Target, a TfoX N-terminal domain-containing protein from Chloroflexota: MAEPYLKMLTEMIASFKLPIQDDVLLECKHFFSGAALYANGKICASLTPAGFGLKLPEEVRDRLFEEGEGKELRYFDAAPVKREYVVLSQSVVDDPERLNSLLKLSIGYVVEGSRAA

Starting design, a 79-residue helical minibinder: MDLERVIERFERIREKEKYNPDAALEELEELIIEIAEWAAKNPEAARAFEKFFQGDLREGFEEFVDEMIRILKRKLREQ

The two are predicted to dock like this:
Amino acid sequence: MAEPYLKMLTEMIASFKLPIQDDVLLECKHFFSGAALYANGKICASLTPAGFGLKLPEEVRDRLFEEGEGKELRYFDAAPVKREYVVLSQSVVDDPERLNSLLKLSIGYVVEGSRAA
Amino acid sequence: MDLERVIERFERIREKEKYNPDAALEELEELIIEIAEWAAKNPEAARAFEKFFQGDLREGFEEFVDEMIRILKRKLREQ
């Protein structure tokens, strides 16, 4: 319960007053040694010792990599690279407008991705 | 690696998931880290790891744990 990541993620999400579309339920839950954000039961972001990772479309991920604002996500050293995720640099995490925009993109990506299946 | 001990830990994790999924997932991570090098050298375990980590970890939890127990029990019989 006193795990710092869940509290940090919950406060971060609450601070953004995200414009939640009808039918999108956001939940923050414990996740490995940290916490994750779920949109309609599908994970879209995680905050763990590996950093703040976001599931994002390929073109968005490519731009973040090219600009030096993201890196690949592994939850621990021996784990495979998590496809579709970017660990955001601290400068992006500390920029509320950028972070809010990326969170909206991530939520939309996950919600639309599950319906397109 | 003590295969019997690892099997028992997976079995405890599976049972704990029924009443405390958050704690079970946390304990699973710890166990995965401890056995990661062994798993990388075992093709069946490596495939199970890949499938688990590329999917939704909460939805894939039961299948992964069951598959790892099956793999480990088979390896124990081969000793």

The site on the target combines strand residues H30, F31, Y38 and K42 with loop residues that include F32, S33, Y75, F76 and the stretch from A78 to R83. The binder meets it with helices 2, 3 and 4 and the short loop between the last two. All structures here are computed, and every effect is a model's assessment of the predicted interface, with nothing measured. Each variant is made from, and compared with, the incumbent, meaning the best design so far.

What does I33K do in the binder's helix 2? Predicted binding is about the same, so the starting design remains the incumbent. Both isoleucine and lysine lie against the target's F76, and the binder's F53 picks up a contact with target A79. The hydrocarbon stem of lysine can probably stand in for isoleucine beside the aromatic ring.

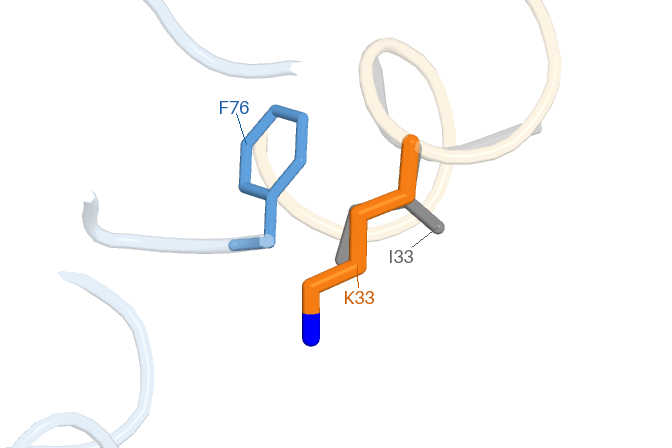
I33K beside the target's F76, with the old side chain gray, the new one orange and target residues blue. Dashes in these pictures mark polar contacts in a single prediction; the text counts only contacts that most of the models share.

How does E50L, in helix 3, compare? It is predicted to bind far more weakly and is dropped. The binder's E50 forms a salt bridge with the target's R83, which leucine cannot do. The model finds no reliable placement for the variant, so the lost charge pair is a likely cause, though only an inferred one.

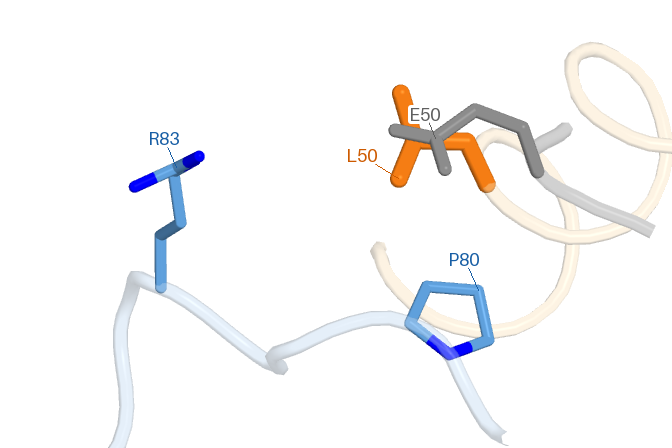
E50L with the target's P80 and R83.

What about E50Q at the same position? The predicted effect is negative, and E50 stays. Glutamine has nearly the shape of glutamate and can form hydrogen bonds, but it offers the target's R83 no opposite charge. The binding mode becomes uncertain, suggesting that shape and polarity alone are not enough.

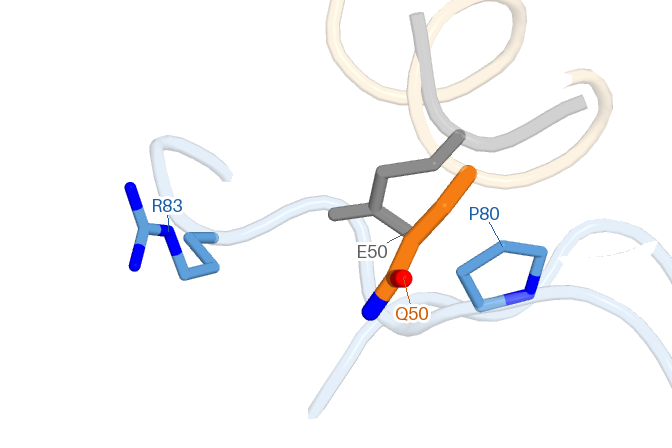
E50Q near target residues P80 and R83.

How does the binder respond to E50S? This mutation is predicted to weaken binding and is not kept. Serine is neutral and much shorter than the glutamate that reaches the target's R83. No dependable complex emerges to show what its hydroxyl does instead.

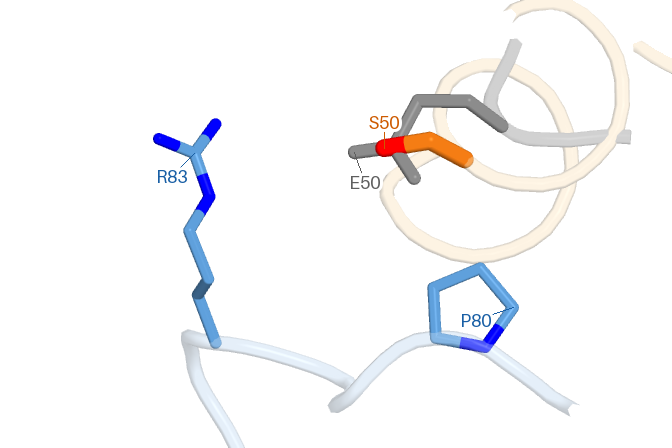
E50S alongside the target's P80 and R83.

What happens when D22L/E50W/F53Y/R58A changes all three interface helices? The variant is predicted to bind much more weakly and is discarded. In the incumbent, D22 touches target H30, E50 pairs with target R83, and R58 hydrogen-bonds to target Y38 and the H30 backbone. The binder's F53 nestles among target F32, Y75, F76 and P80. The variant removes three charges and adds a hydroxyl to that nonpolar cluster, but its placement is uncertain and no single mutation can be blamed.

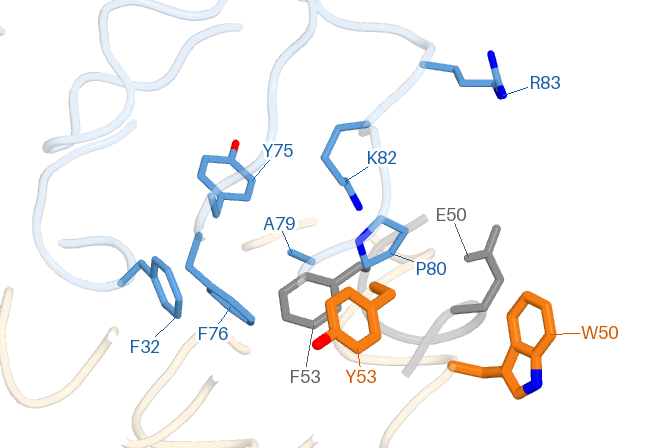
F53Y and E50W from this variant, with target residues including F32, Y75, F76, P80 and R83.

What is the effect of E50M alone? It is predicted to diminish binding, leaving the incumbent in place. Methionine is long and flexible but cannot form the salt bridge to target R83, and the model again fails to settle on a complex. The four single replacements differ in size and polarity, yet all lack the negative charge, which points to charge as the useful property.

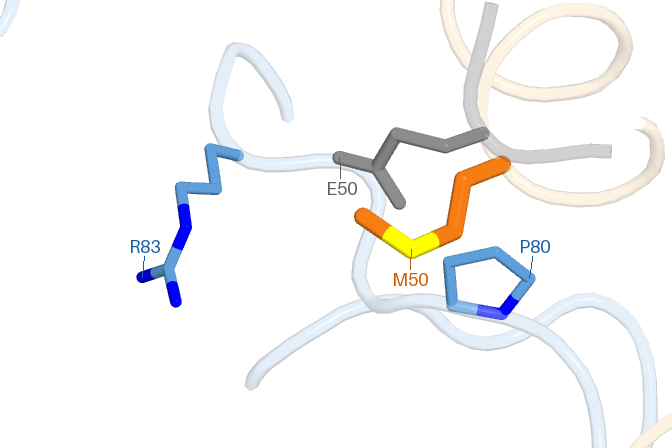
E50M with P80 and R83 of the target.

How does L25F/I32A/I33K/A40K, all within helix 2, fare? It is predicted to bind more tightly and becomes the incumbent, with all four mutations carried forward. The binder's F25 meets target F31 and F32 as leucine did, now ring against ring. Binder A32 and K33 both retain contact with target F76, which binder E29 now touches too. The new K40 reaches target A78, whereas alanine had no consistent partner. Better aromatic packing and a longer contact surface are plausible reasons, but the credit cannot be divided. Only I33K has been tried alone, with little effect.

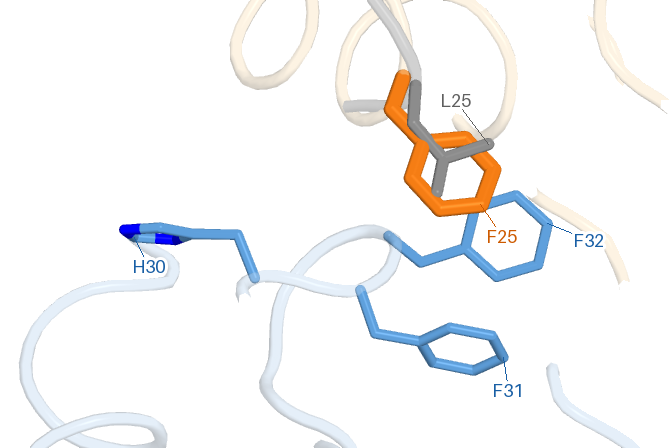
L25F from this variant, with the target's H30, F31 and F32.

What does E26S do in the same helix? Predicted binding is essentially unchanged, and the incumbent keeps E26. That glutamate only grazes the target's M1, A2, F32 and S33, while serine hydrogen-bonds to target H30 and the F32 backbone. New hydrogen bonds need not bring a net gain, perhaps because they replace bonds to water.

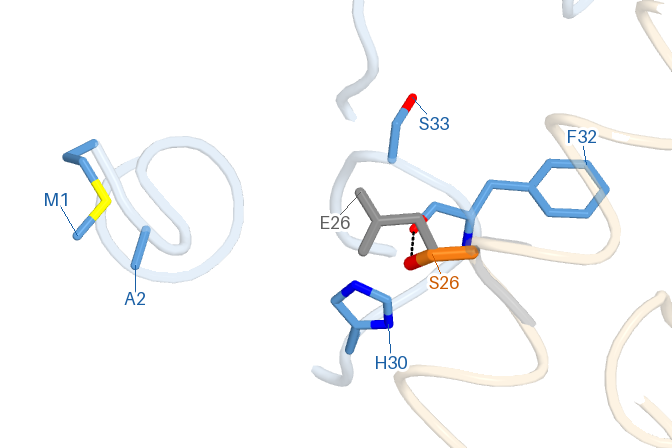
E26S among target residues M1, A2, H30, F32 and S33.

What follows from E50N/Q54L/D56N/L57E, running from helix 3 into helix 4? The predicted effect is strongly negative, and none of the mutations is kept. The variant gives up E50's charge and the Q54 amide, at a position that hydrogen-bonds to the backbone of target V81 and R83. It also neutralizes D56, beside target I43, and puts a charge where L57 rests on target F31, F32 and Y75. Any of these could hurt, and there is no trustworthy model of the complex to tell them apart.

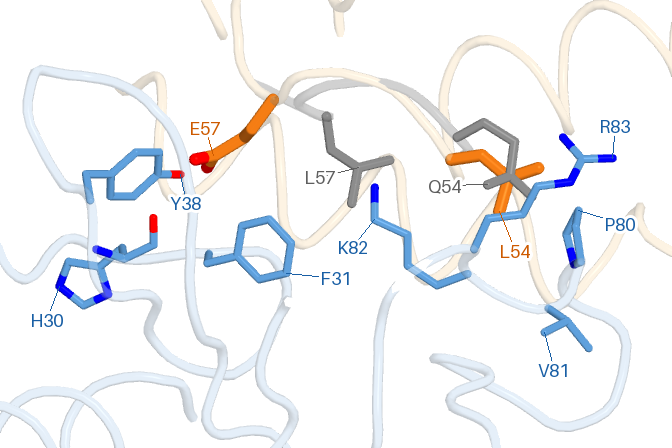
L57E and Q54L, overlaid on the incumbent's pose, with target residues including F31, Y38, V81 and R83.

What is the result of A32W in helix 2? It is predicted to weaken binding sharply, so alanine stays. The binder's A32 sits against the target's F76, and with tryptophan there the binder cannot be placed reliably. Since both isoleucine and alanine have been accommodated, the large double ring probably exceeds the available space.

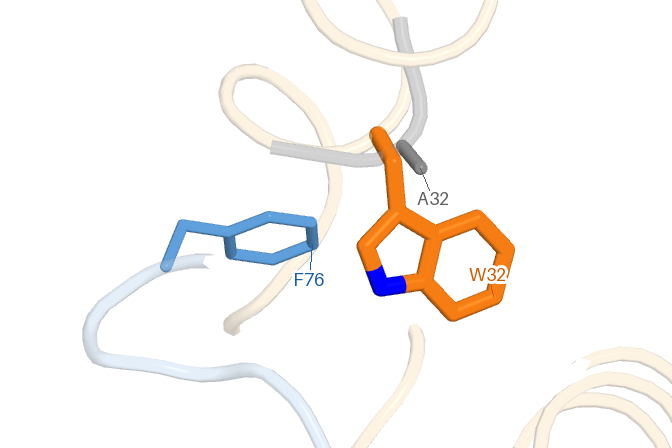
A32W, superimposed on the incumbent's pose, beside the target's F76.

How does D56F, in the loop before helix 4, affect the design? The variant is predicted to bind far more weakly and is set aside. The binder's D56 touches target I43, a seemingly suitable neighbor for phenylalanine, yet no convincing complex forms in the model. That contact does not explain the result. Aspartate often stabilizes turns and helix starts, so the cost may lie in the binder's own shape.

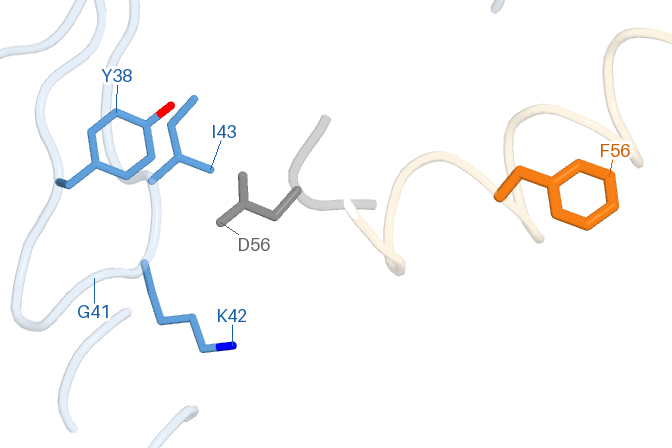
D56F, placed on the incumbent's pose, with target residues Y38, G41, K42 and I43.

And R58Y, in helix 4? Its predicted effect is large and negative, and R58 is retained. The arginine hydrogen-bonds to the backbone of target H30, whereas the tyrosine variant has no well-defined binding mode. A rigid ring presumably cannot reproduce the reach and geometry of arginine's flexible hydrogen-bond donor.

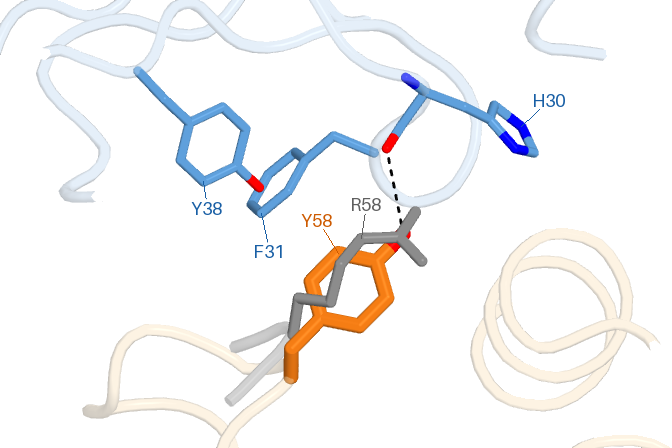
R58Y with the target's H30, F31 and Y38.

What does G55W do to the loop between helices 3 and 4? It is predicted to diminish binding greatly and is rejected. The backbone of binder G55 hydrogen-bonds to target K82. Tryptophan has the same backbone groups, but it may crowd the target or resist a turn that glycine adopts easily. The variant's position is too uncertain to say which.

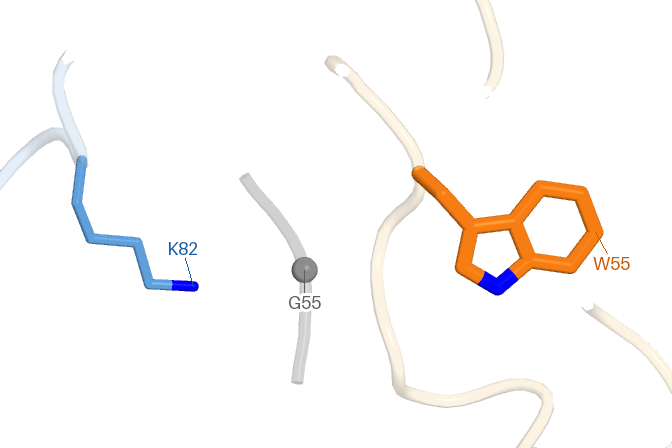
G55W, laid onto the incumbent's pose, near the target's K82.

How does F25E/E29F/K33Q/L57D compare with the incumbent? It is predicted to bind more weakly and is not carried forward. Binder F29 touches target F32, S33, Y75 and F76 but lacks glutamate's hydrogen bonds to S33, while Q33 keeps the F76 contact. Binder E25 loses target F31, and D57 only brushes the aromatic patch that leucine covered. Elsewhere, binder F53 loses target F32 and Y75, and A32 loses target F76. A new salt bridge from binder D56 to target K55 and added contacts with target P80 do not compensate. Two acids facing aromatic rings are a plausible cause, though neither is tested alone.

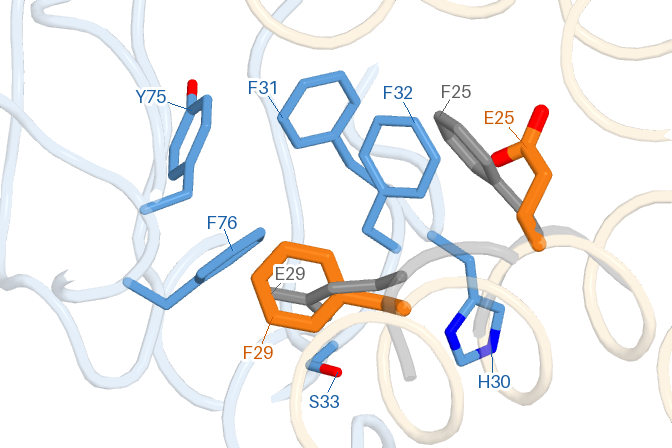
E29F and F25E from this variant, with target residues including F31, F32, S33, Y75 and F76.

What happens with F53S in helix 3? Binding is predicted to weaken severely, and phenylalanine stays. The binder's F53 contacts target F32, Y75, F76, A79 and P80, and its backbone hydrogen-bonds to target K82. Serine is too small and polar to fill that space, and the model no longer places the binder with confidence. The ring appears to be a central anchor.

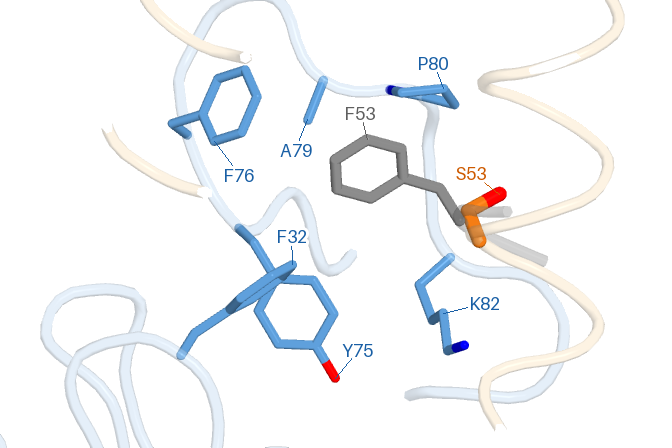
F53S, overlaid on the incumbent's pose, among target residues F32, Y75, F76, A79, P80 and K82.

What comes of F25N/K40N/L57A/R58I? This variant is predicted to bind much more weakly, so the incumbent stands. It shrinks binder F25 and L57, both of which cover target F31 and F32. It also shortens K40, which touches target A78, and removes the arginine that bonds to the target's H30 backbone. No reliable complex results, and the losses cannot be weighed separately.

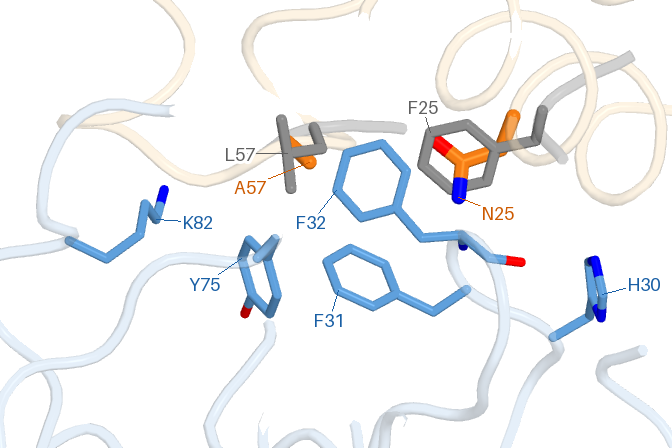
L57A and F25N from this variant, with the target's H30, F31, F32, Y75 and K82.

What does L57M do in helix 4? It is predicted to strengthen binding and joins the incumbent. Methionine touches the same target residues as leucine, F31, F32 and Y75, so a change of partners does not explain the gain. Its flexible, unbranched chain and polarizable sulfur may fit the rings more closely.

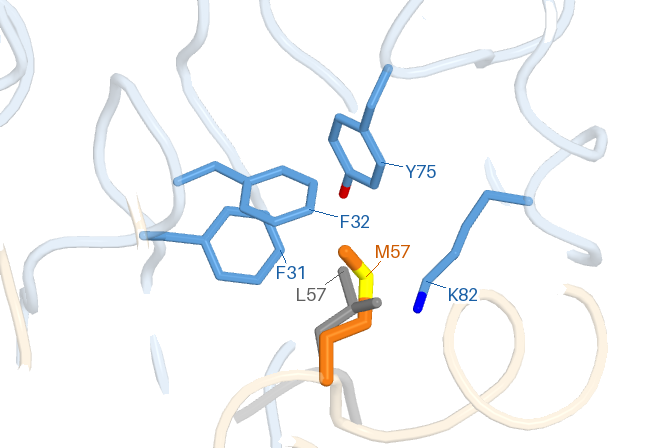
L57M with target residues F31, F32, Y75 and K82.

How does E29S, in helix 2, turn out? The mutation is predicted to boost binding and is carried forward. The binder's E29 touches target F32 and hydrogen-bonds to both the side chain and backbone of target S33. Serine contacts both residues without those bonds. Meanwhile, binder A36 gains target F76, and binder K40 loses target A78. A small, neutral residue may let the helix settle better and avoid the cost of partly burying a charge.

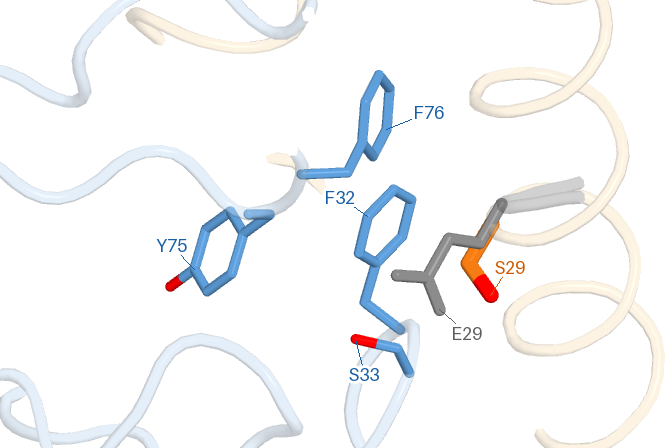
E29S with the target's F32, S33, Y75 and F76.

What is the effect of F25Y in the same helix? It is predicted to bind far more weakly, and F25 remains. Phenylalanine touches target F31 and F32, but tyrosine keeps only F32. The binder's S29 also loses target S33, and its F53 loses target F32 and A79. The added hydroxyl probably fits poorly in this nonpolar patch and shifts the neighboring contacts.

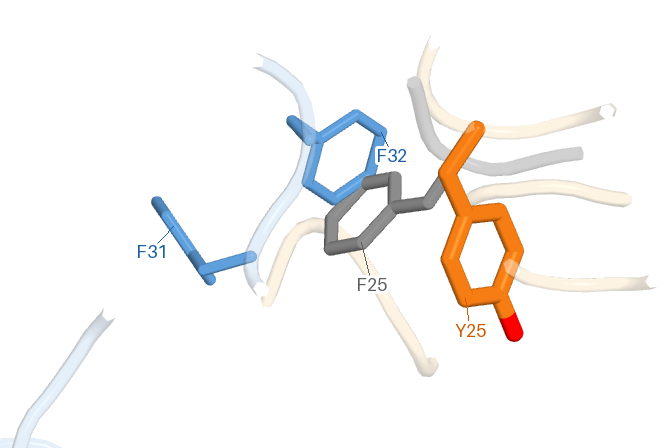
F25Y beside the target's F31 and F32.

The best design overall carries L25F/E29S/I32A/I33K/A40K/L57M. It has a confidently modelled interface and is predicted to bind far more tightly than the starting design.

Its sequence is: MDLERVIERFERIREKEKYNPDAAFEELSELAKEIAEWAKKNPEAARAFEKFFQGDMREGFEEFVDEMIRILKRKLREQ

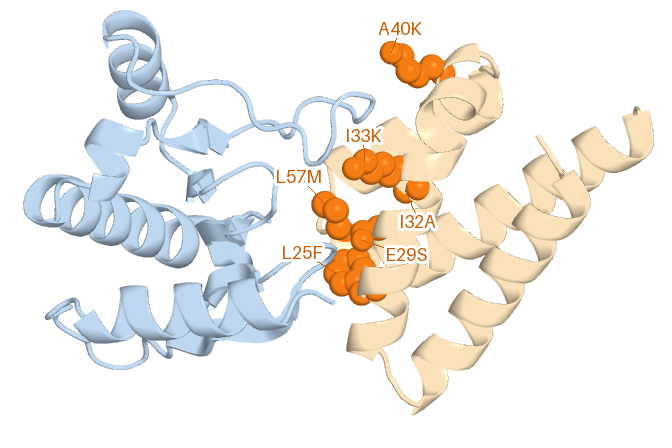
The whole final complex, with the target pale blue, the binder pale orange and the side chains that differ from the start shown as orange spheres.

For this target, the predictions favor nonpolar cover for the aromatic residues F31, F32, Y75 and F76. The binder supplies it through phenylalanines at 25 and 53 and methionine at 57, supported by F52. Along helix 2, they favor a small, neutral serine at 29 and accept alanine at 32, while 33 takes either isoleucine or lysine and 26 either glutamate or serine.

Around that core, the predictions favor keeping binder G55 and D56 in the loop and R58 for its bond to the target's H30 backbone. Binder Q54 bonds to the backbone of target V81 and R83, though it is never changed alone. Glutamate is preferred at binder position 50, with the caveat that its salt bridge to target R83 is not seen in the final model.

The changes to avoid are large rings at binder positions 32, 55, 56 and 58, tyrosine at 25, and a small polar residue at 53. Acids at 25 or 57 also look unfavorable, although that evidence comes only from combined mutations.